# A minibinder for a Bacteroidales RNA 2',3'-cyclic phosphodiesterase

Our starting design was a helical minibinder of 73 residues. It lay with its first helix, part of its third helix and its C-terminal loop against the target, an RNA 2',3'-cyclic phosphodiesterase from Bacteroidales. None of these binders was made or tested; structures and binding effects alike were computed.

Target sequence: MARIFIAIRFDDEFKQELVGLQNALKNRGVEGNYCPYGNLHMTLAFIGEKYDLPEIRKAVYEVAFEPFTITLENLGMFPTKAGVIWCGIKEQEQTTTLADRLRDSLTAHGVLYNTQRFVPHISLVQHPSRIVTDIEVPKVSTRIERIYVMKSERINGELIYSEV

Starting binder: MSEEKLERLKDVLEVLAQNVVMAKNNGAPPEEYFEAFRRFVNFARENGLSSEFAAEVLREKAEKMDADPDWYF

Co-folded model of the target and the binder:
Amino acid sequence: MARIFIAIRFDDEFKQELVGLQNALKNRGVEGNYCPYGNLHMTLAFIGEKYDLPEIRKAVYEVAFEPFTITLENLGMFPTKAGVIWCGIKEQEQTTTLADRLRDSLTAHGVLYNTQRFVPHISLVQHPSRIVTDIEVPKVSTRIERIYVMKSERINGELIYSEV
Amino acid sequence: MSEEKLERLKDVLEVLAQNVVMAKNNGAPPEEYFEAFRRFVNFARENGLSSEFAAEVLREKAEKMDADPDWYF
């Protein structure tokens, strides 16, 4: 079953730096479910399997924000059942403000979403065999100018994220 | 209650159940977990859904999410 989320997407140069971090993790012996190049993103809001896509699109279209820069900062991890090694960004307040505006619009449109506290992060590998977060992260930046409604589905054994 | 209304209510309840399961599995602070659970329970009560129905929705959602590695992004 398809799942809907709203995300920031990245240009190829920024994604190549993230792949560099993934390769560094692999070279340190970290096994796990590495995020494919085409799927690298930052989630702003998670909707899930029950959704009204036209209403979501309306809510996302209404989110206005000034474009801003994000800069890779550090590796981190979520030490819970999910187990994720991720890359963090410097511009946490600006990104959180965008996520909050999105949540306000979703609420105004009657769209339910995951209400956990937003923590800006870019997932690199899920279910890692070991935790490594001491790899130096290059200070590369990208411009954030739009947000996207994304669909997640597994097609022929492959997890595909696509814009909808 | 019509079948259409029940289906819509179940869809909402499933999203609220999803939030409970995600808070639990992500190790959310107790106050976030309890808030998610409170919203779940209150929606069921306010819409006349039995405790047994709500518990089954939550149980089934938790089993599905725990079995599927693609739930975490």

Let's walk along the binder. On helix 1, Asp11 and Glu14 paired with target Lys50, Gln18 and Met22 rested on target Phe46, and Gln18 and Asn19 hydrogen-bonded to the target's backbone. On helix 3, Lys61 and Lys64 met target Glu49. In the tail, Asp68 and Asp70 paired with target arginines, and Trp71 lay against target Arg3, Phe46 and Glu49.

This was our first reference, meaning the best design so far, from which each variant was made and against which it was judged.

## 1. R39N + K64F

Binder Arg39, on helix 2, grazed target Thr115, while Lys64 formed a salt bridge with target Glu49. The variant ranked lower and was set aside. Asn39 found no lasting partner, Phe64 leaned on target Arg3 and Glu49, and binder Asn19 lost its backbone hydrogen bond. Perhaps aromatic packing could not repay the lost polar contacts.

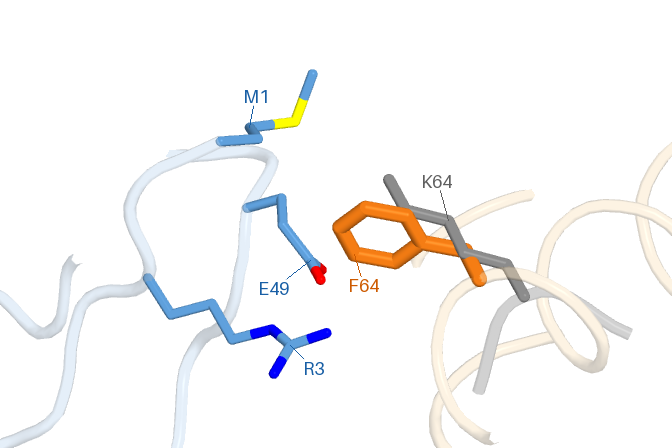
K64F beside target Met1, Arg3 and Glu49, with the old side chain gray, the new one orange and target residues blue. Dashes in these pictures mark polar contacts in a single prediction; the discussion ignores those that don't recur across predictions.

## 2. A23Y + D68E

Ala23 on binder helix 1 brushed target Gln116, and the tail's Asp68 paired with target Arg3. Computed binding went down sharply, so the reference stayed. The variant could not be placed reliably. Tyrosine may have crowded the interface, or the longer acid may have fitted poorly.

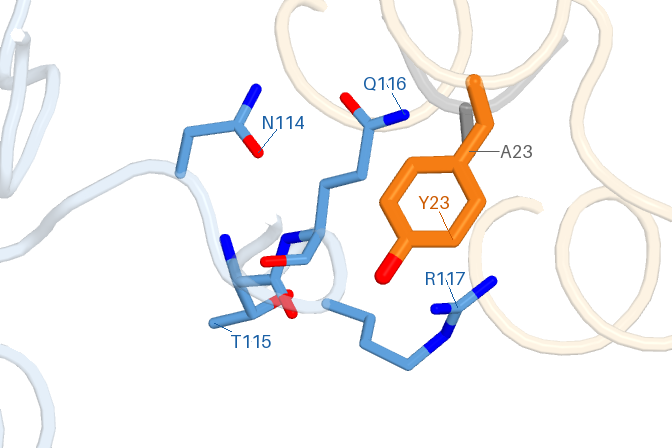
A23Y near target Asn114, Thr115, Gln116 and Arg117.

## 3. N19A + K61H

Binder Asn19 hydrogen-bonded to target Asn114 and the backbone of Tyr113; binder Lys61 bridged to target Glu49. Predicted affinity decreased, and neither substitution was kept. The pose was uncertain, but alanine's side chain cannot hydrogen-bond and histidine is mostly neutral, so either could have cost an interaction.

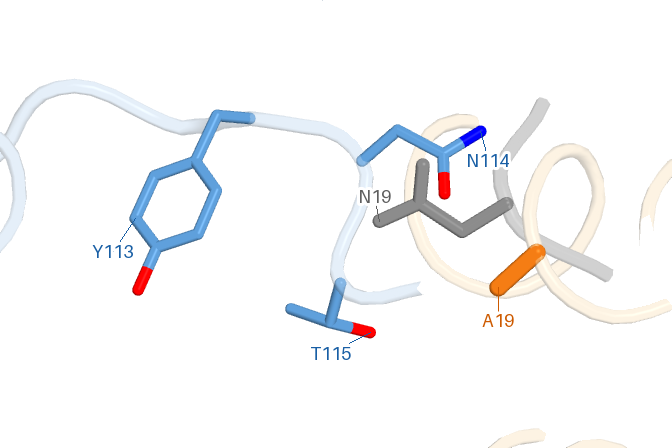
N19A alongside target Tyr113, Asn114 and Thr115.

## 4. E14Y + N19R

Here binder Asn19, the partner of target Tyr113 and Asn114, changed along with binder Glu14, which lay against target Lys50 in a salt bridge. This variant ranked far lower and was dropped. With no dependable pose, we can only suspect that removing an acid and adding a long, positive side chain upset both charge and fit.

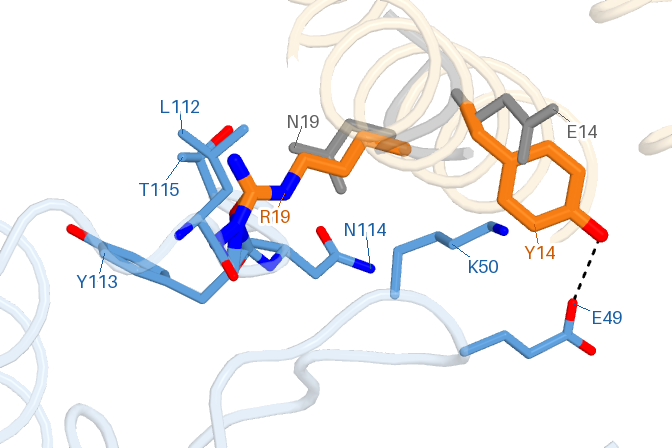
E14Y + N19R with target Glu49, Lys50 and Leu112 through Thr115.

## 5. D11L + N26T

On binder helix 1, Asp11 paired with target Lys50, and Asn26 packed against and hydrogen-bonded to target Gln116. Computed binding went down, leaving the reference in place.

Leu11 still touched the lysine, without the salt bridge; Thr26 kept the hydrogen bond and reached target Ala82. New hydrogen bonds formed nearby, but binder Gln18 and Asn19 lost their original backbone partners and Met22 left target Phe46. The helix seemed to have settled less favorably.

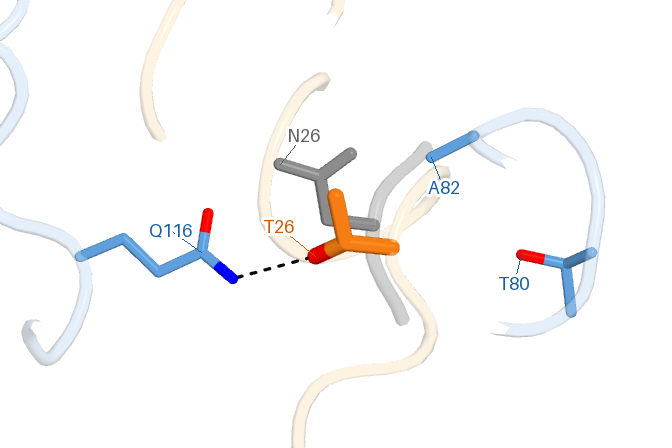
N26T among target Thr80, Ala82 and Gln116.

## 6. V12A + Y72Q

Val12 on binder helix 1 rested on target Leu112. In the tail, Tyr72 lay against target Ala82, its backbone hydrogen-bonded to target Gln126. Predicted affinity increased greatly, and this became the reference.

Yet Ala12 only skimmed the leucine, and Gln72 just reached target Gln126, Leu159 and Tyr161. These contacts did not explain the gain. Smaller side chains may have eased the fit, though neither substitution was tried alone.

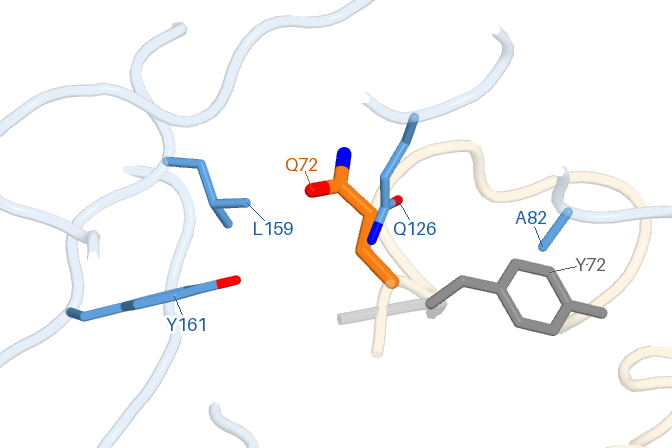
Y72Q with target Ala82, Gln126, Leu159 and Tyr161.

## 7. D66Y + F73L

Asp66 on binder helix 3 formed a salt bridge with target Lys81, while the terminal Phe73 lightly touched target Val84, His121 and Gln126. The pair ranked lower and was discarded. Tyr66 held no stable contact, Leu73 grazed target Gln126, and binder Asn25 lost its backbone bond to target Lys81. Letting go of that lysine was a plausible cost.

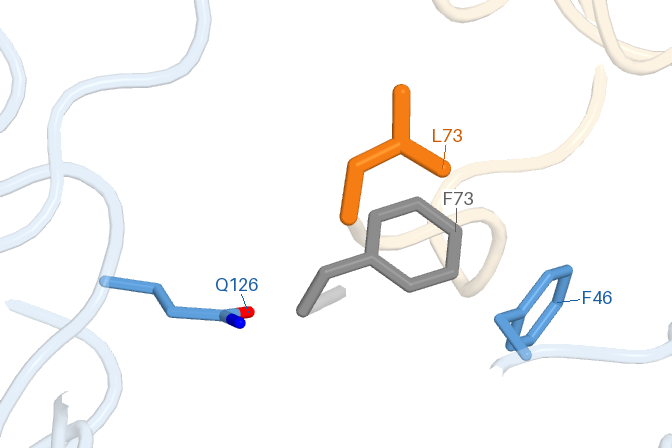
F73L near target Phe46 and Gln126.

## 8. L16Y + A28M

Leu16 on binder helix 1 sat against target Leu112; Ala28, in the following loop, scarcely reached target Gln116. Computed binding went up, and both substitutions joined the reference. Tyr16 retained the leucine contact, and Met28 now packed against the glutamine. Methionine's flexible reach may have buried more surface, though tyrosine could also have contributed.

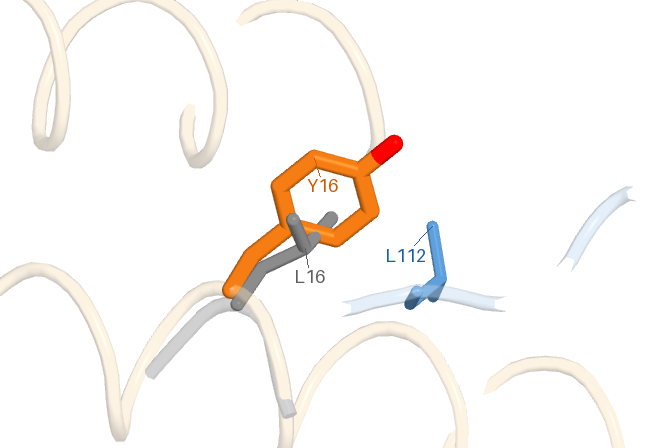
L16Y beside target Leu112.

## 9. M65I + F73S

Met65 on binder helix 3 had no consistent target contact, and Phe73 only brushed target His121 and Gln126. The variant ranked higher and took over as reference.

Ile65 likewise had no steady partner, but Ser73 settled against target Phe5. Binder Gln72 gained packing with target Phe46, as did binder Lys64 with target Glu49. A small final residue may have let the tail tuck in, or isoleucine may have adjusted the helix.

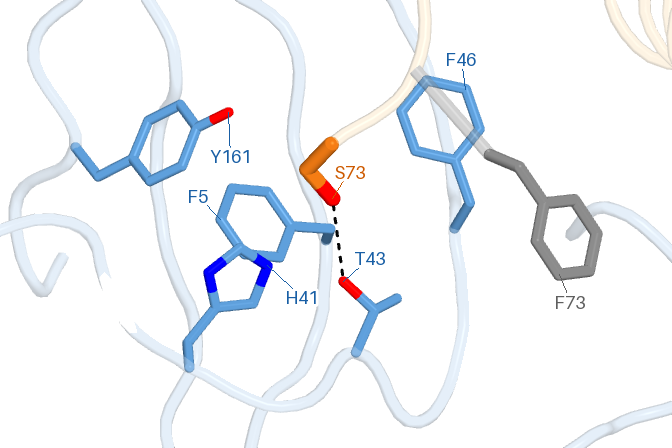
F73S, with the old binder laid onto the new pose, near target Phe5, His41, Thr43, Phe46 and Tyr161.

## 10. M22L + S73H

Binder Met22 spanned target Phe46 and Asn114, and Ser73 touched target Phe5. A large decrease in predicted affinity followed, and the reference held. Leu22 reached only Phe46, while His73 left Phe5 for glancing contacts with target His41, Ser123, Gln126 and Tyr161. Leucine may have been too short, or histidine too bulky.

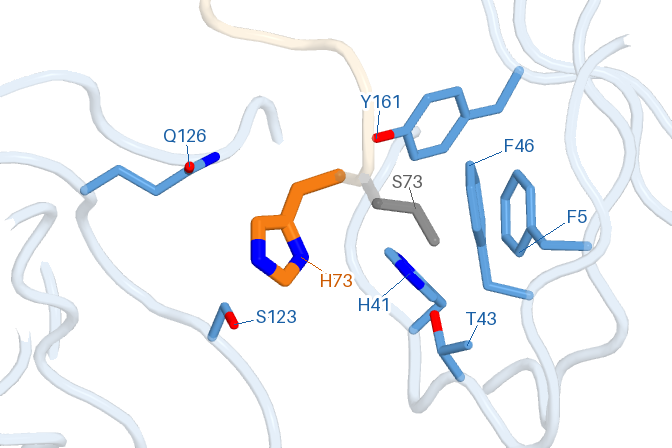
S73H among target residues including Phe5, His41, Ser123, Gln126 and Tyr161.

## 11. V15I + W71F

Val15 on binder helix 1 contacted target Leu112. Binder Trp71 covered target Arg3, Phe46 and Glu49, with a backbone hydrogen bond to the arginine. Computed binding went down steeply, and the variant was rejected.

Ile15 added contact with target Lys50, but Phe71 lost Glu49 and the hydrogen bond, and binder Lys64 stopped packing against that glutamate. The smaller ring probably could not span the same surface, although isoleucine may have shared the blame.

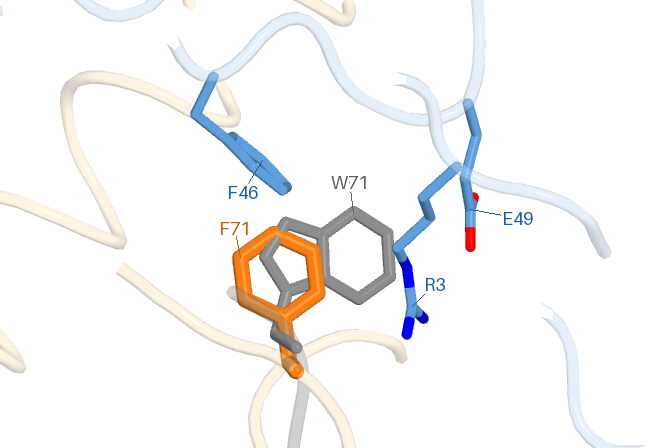
W71F against target Arg3, Phe46 and Glu49.

## 12. Y16E + D68E

Binder Tyr16 leaned on target Leu112, and binder Asp68 bridged to target Arg3. The result ranked far lower and went no further. No trustworthy pose emerged. A charge beside leucine was plausibly unfavorable, and D68E had now appeared in two large losses, though never alone.

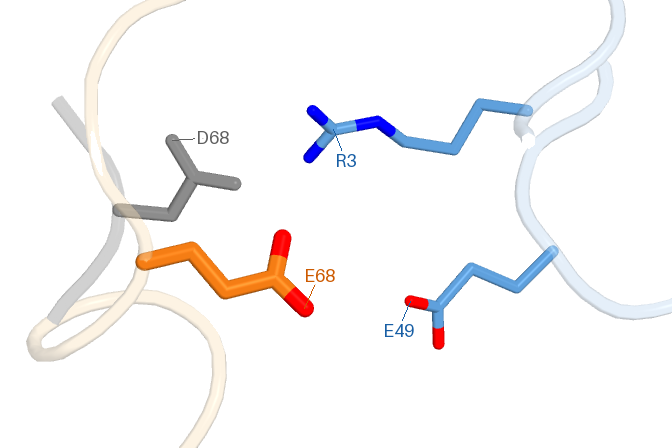
D68E, with the variant laid onto the earlier design's pose, near target Arg3 and Glu49.

## 13. A12L + D70E

Binder Ala12 skimmed target Leu112. Binder Asp70 hydrogen-bonded to the target's Asn33, paired with its Arg154 and touched its Leu159. Predicted affinity decreased markedly, so neither change stayed.

Leu12 gained no real packing, and Glu70 lost the Asn33 bond while keeping the other partners. Binder Asp68 and Pro69 picked up new contacts, suggesting that the longer acid had shifted the tail. Renewed bulk at position 12 may also have hurt.

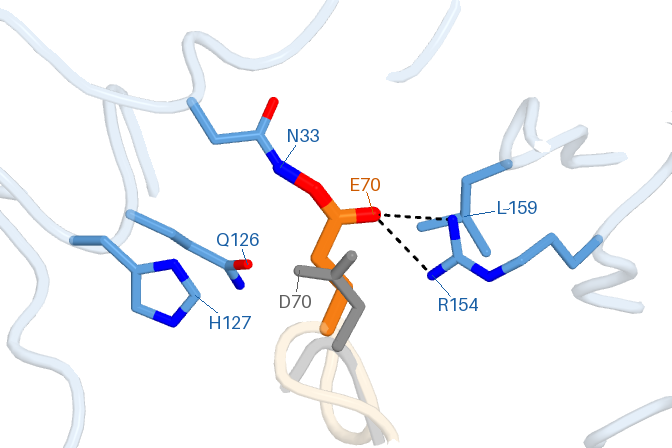
D70E with target Asn33, Gln126, His127, Arg154 and Leu159.

## 14. Q18L + S73F

Binder Gln18 lay on target Phe46 and hydrogen-bonded to the backbone of Ile47; binder Ser73 rested on target Phe5. This variant ranked much lower and was left behind.

Leu18 kept the packing but lost the bond. Phe73 moved to target Ala82 and Val84 and made new backbone hydrogen bonds, while binder Glu14, Tyr16 and Asn19 each lost a contact. The gains apparently could not offset a disturbed helix 1.

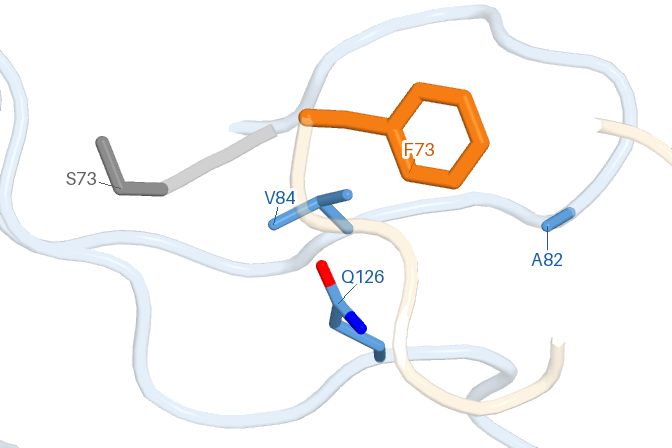
S73F, with the old binder laid onto the new pose, beside target Ala82, Val84 and Gln126.

## 15. N19E + M28S

Binder Asn19 bonded to the backbone of target Tyr113 and touched Asn114, and binder Met28 packed against target Gln116. Computed binding went far down; the reference was unchanged. Glu19 kept only the Asn114 contact, and Ser28 exchanged packing for a hydrogen bond. Unlike asparagine, a charged glutamate side chain cannot donate a hydrogen bond, which may explain part of the loss.

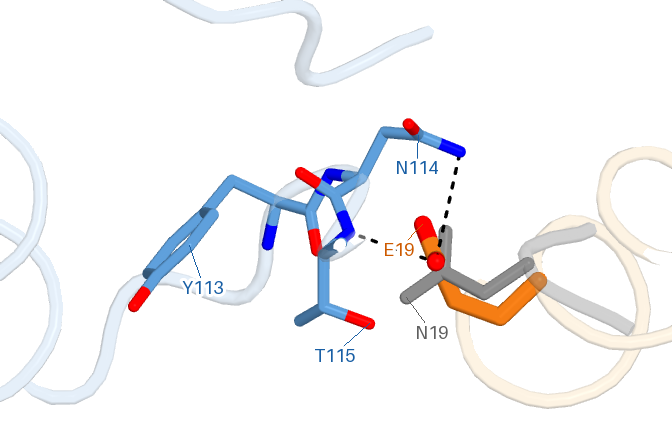
N19E next to target Tyr113, Asn114 and Thr115.

## 16. Q18N + K64W

Binder Gln18 engaged target Phe46 and Ile47, while binder Lys64 both packed and paired with target Glu49. Predicted affinity decreased substantially, and the pair was dropped. Its placement was unresolved. The shorter amide might have fallen short of the backbone, and tryptophan could not have supplied the salt bridge.

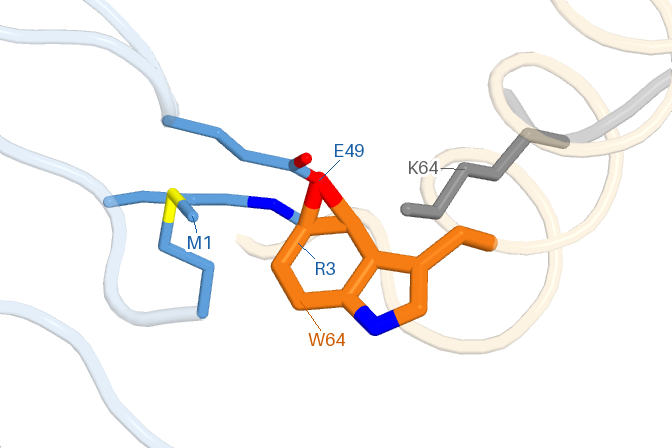
K64W near target Met1, Arg3 and Glu49.

## 17. Q18T + P29Y

Again binder Gln18, with its hold on target Phe46 and Ile47, was replaced, now with the loop residue Pro29, which touched target Arg117. The variant ranked far lower and was not kept.

Thr18 had no lasting contact. Tyr29 stayed on the arginine, but binder Asn26 lost its hydrogen bond to target Gln116 and Met28 moved to target Phe78 and Pro79. Threonine's short reach or the rearranged loop could have been responsible.

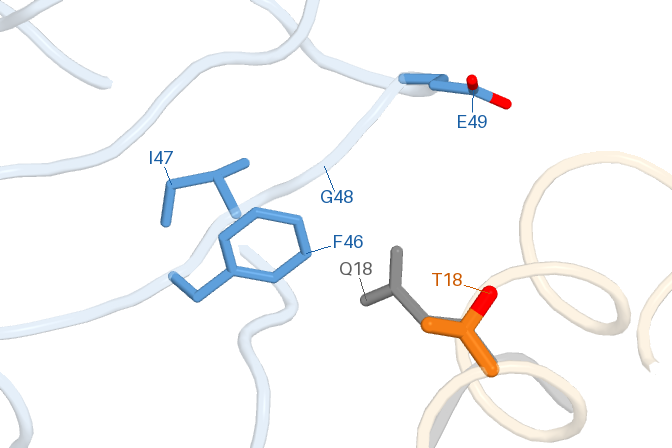
Q18T alongside target Phe46, Ile47, Gly48 and Glu49.

## 18. M28T + P69V

Binder Met28 lay against target Gln116, and the tail's Pro69 grazed target Gln126 and His127. Computed binding went down heavily, and the reference stood. The pose was too uncertain to read, but threonine may have lacked reach, or the tail may have needed proline's stiffness.

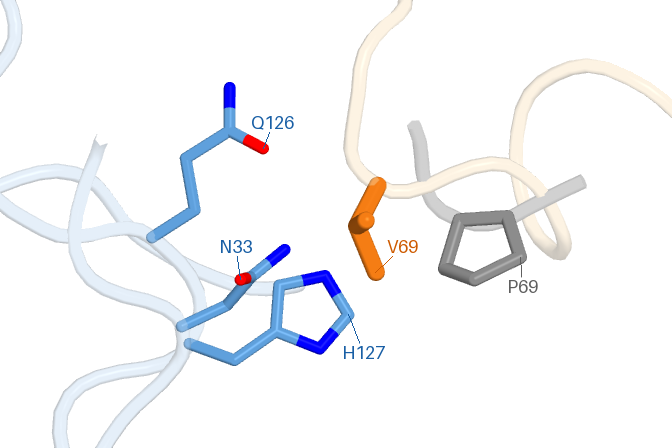
P69V near target Asn33, Gln126 and His127.

## What this target wants from a binder

The best design was variant 9, carrying V12A + L16Y + A28M + M65I + Y72Q + F73S. It ranked far higher than the start, with a confidently predicted interface.

Final binder: MSEEKLERLKDALEVYAQNVVMAKNNGMPPEEYFEAFRRFVNFARENGLSSEFAAEVLREKAEKIDADPDWQS

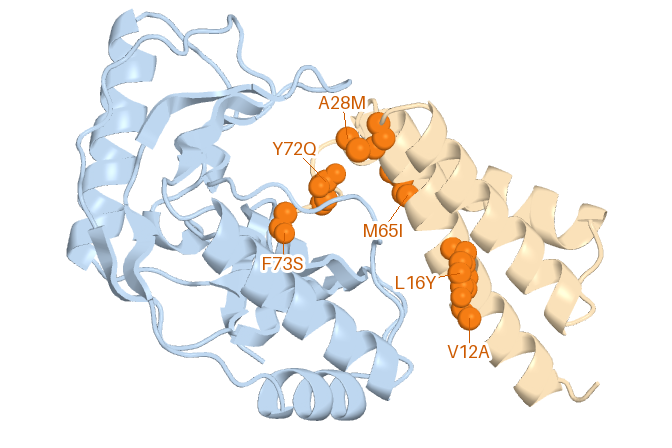
The final complex, with the target pale blue, the binder pale orange and side chains that differ from the start as orange spheres.

So what should we take away? Substitutions came in pairs, which makes each single-position lesson an inference. On binder helix 1, the predictions favored Gln18 and Asn19, amides able to reach the backbone of target Ile47 and Tyr113; every variant replacing either ranked lower. Around them, they favored packing from binder Val15 and Tyr16 on target Leu112, a long Met22 across target Phe46 and Asn114, and a flexible Met28 on target Gln116, with binder position 12 kept small.

In the binder's tail, they favored the broad ring of Trp71, short acids at 68 and 70 facing target Arg3 and Arg154, and polar Gln72 and small Ser73 over the original aromatics. Elsewhere they favored matching charges: binder acids at 11 and 14 for target Lys50 and at 66 for target Lys81, and binder lysines at 61 and 64 for target Glu49.

The predictions argued against trading those salt bridges for hydrophobic bulk, enlarging the last residue, or assuming a conservative substitution was harmless. Aspartate to glutamate, glutamine to asparagine and tryptophan to phenylalanine all appeared in variants whose predicted affinity decreased sharply.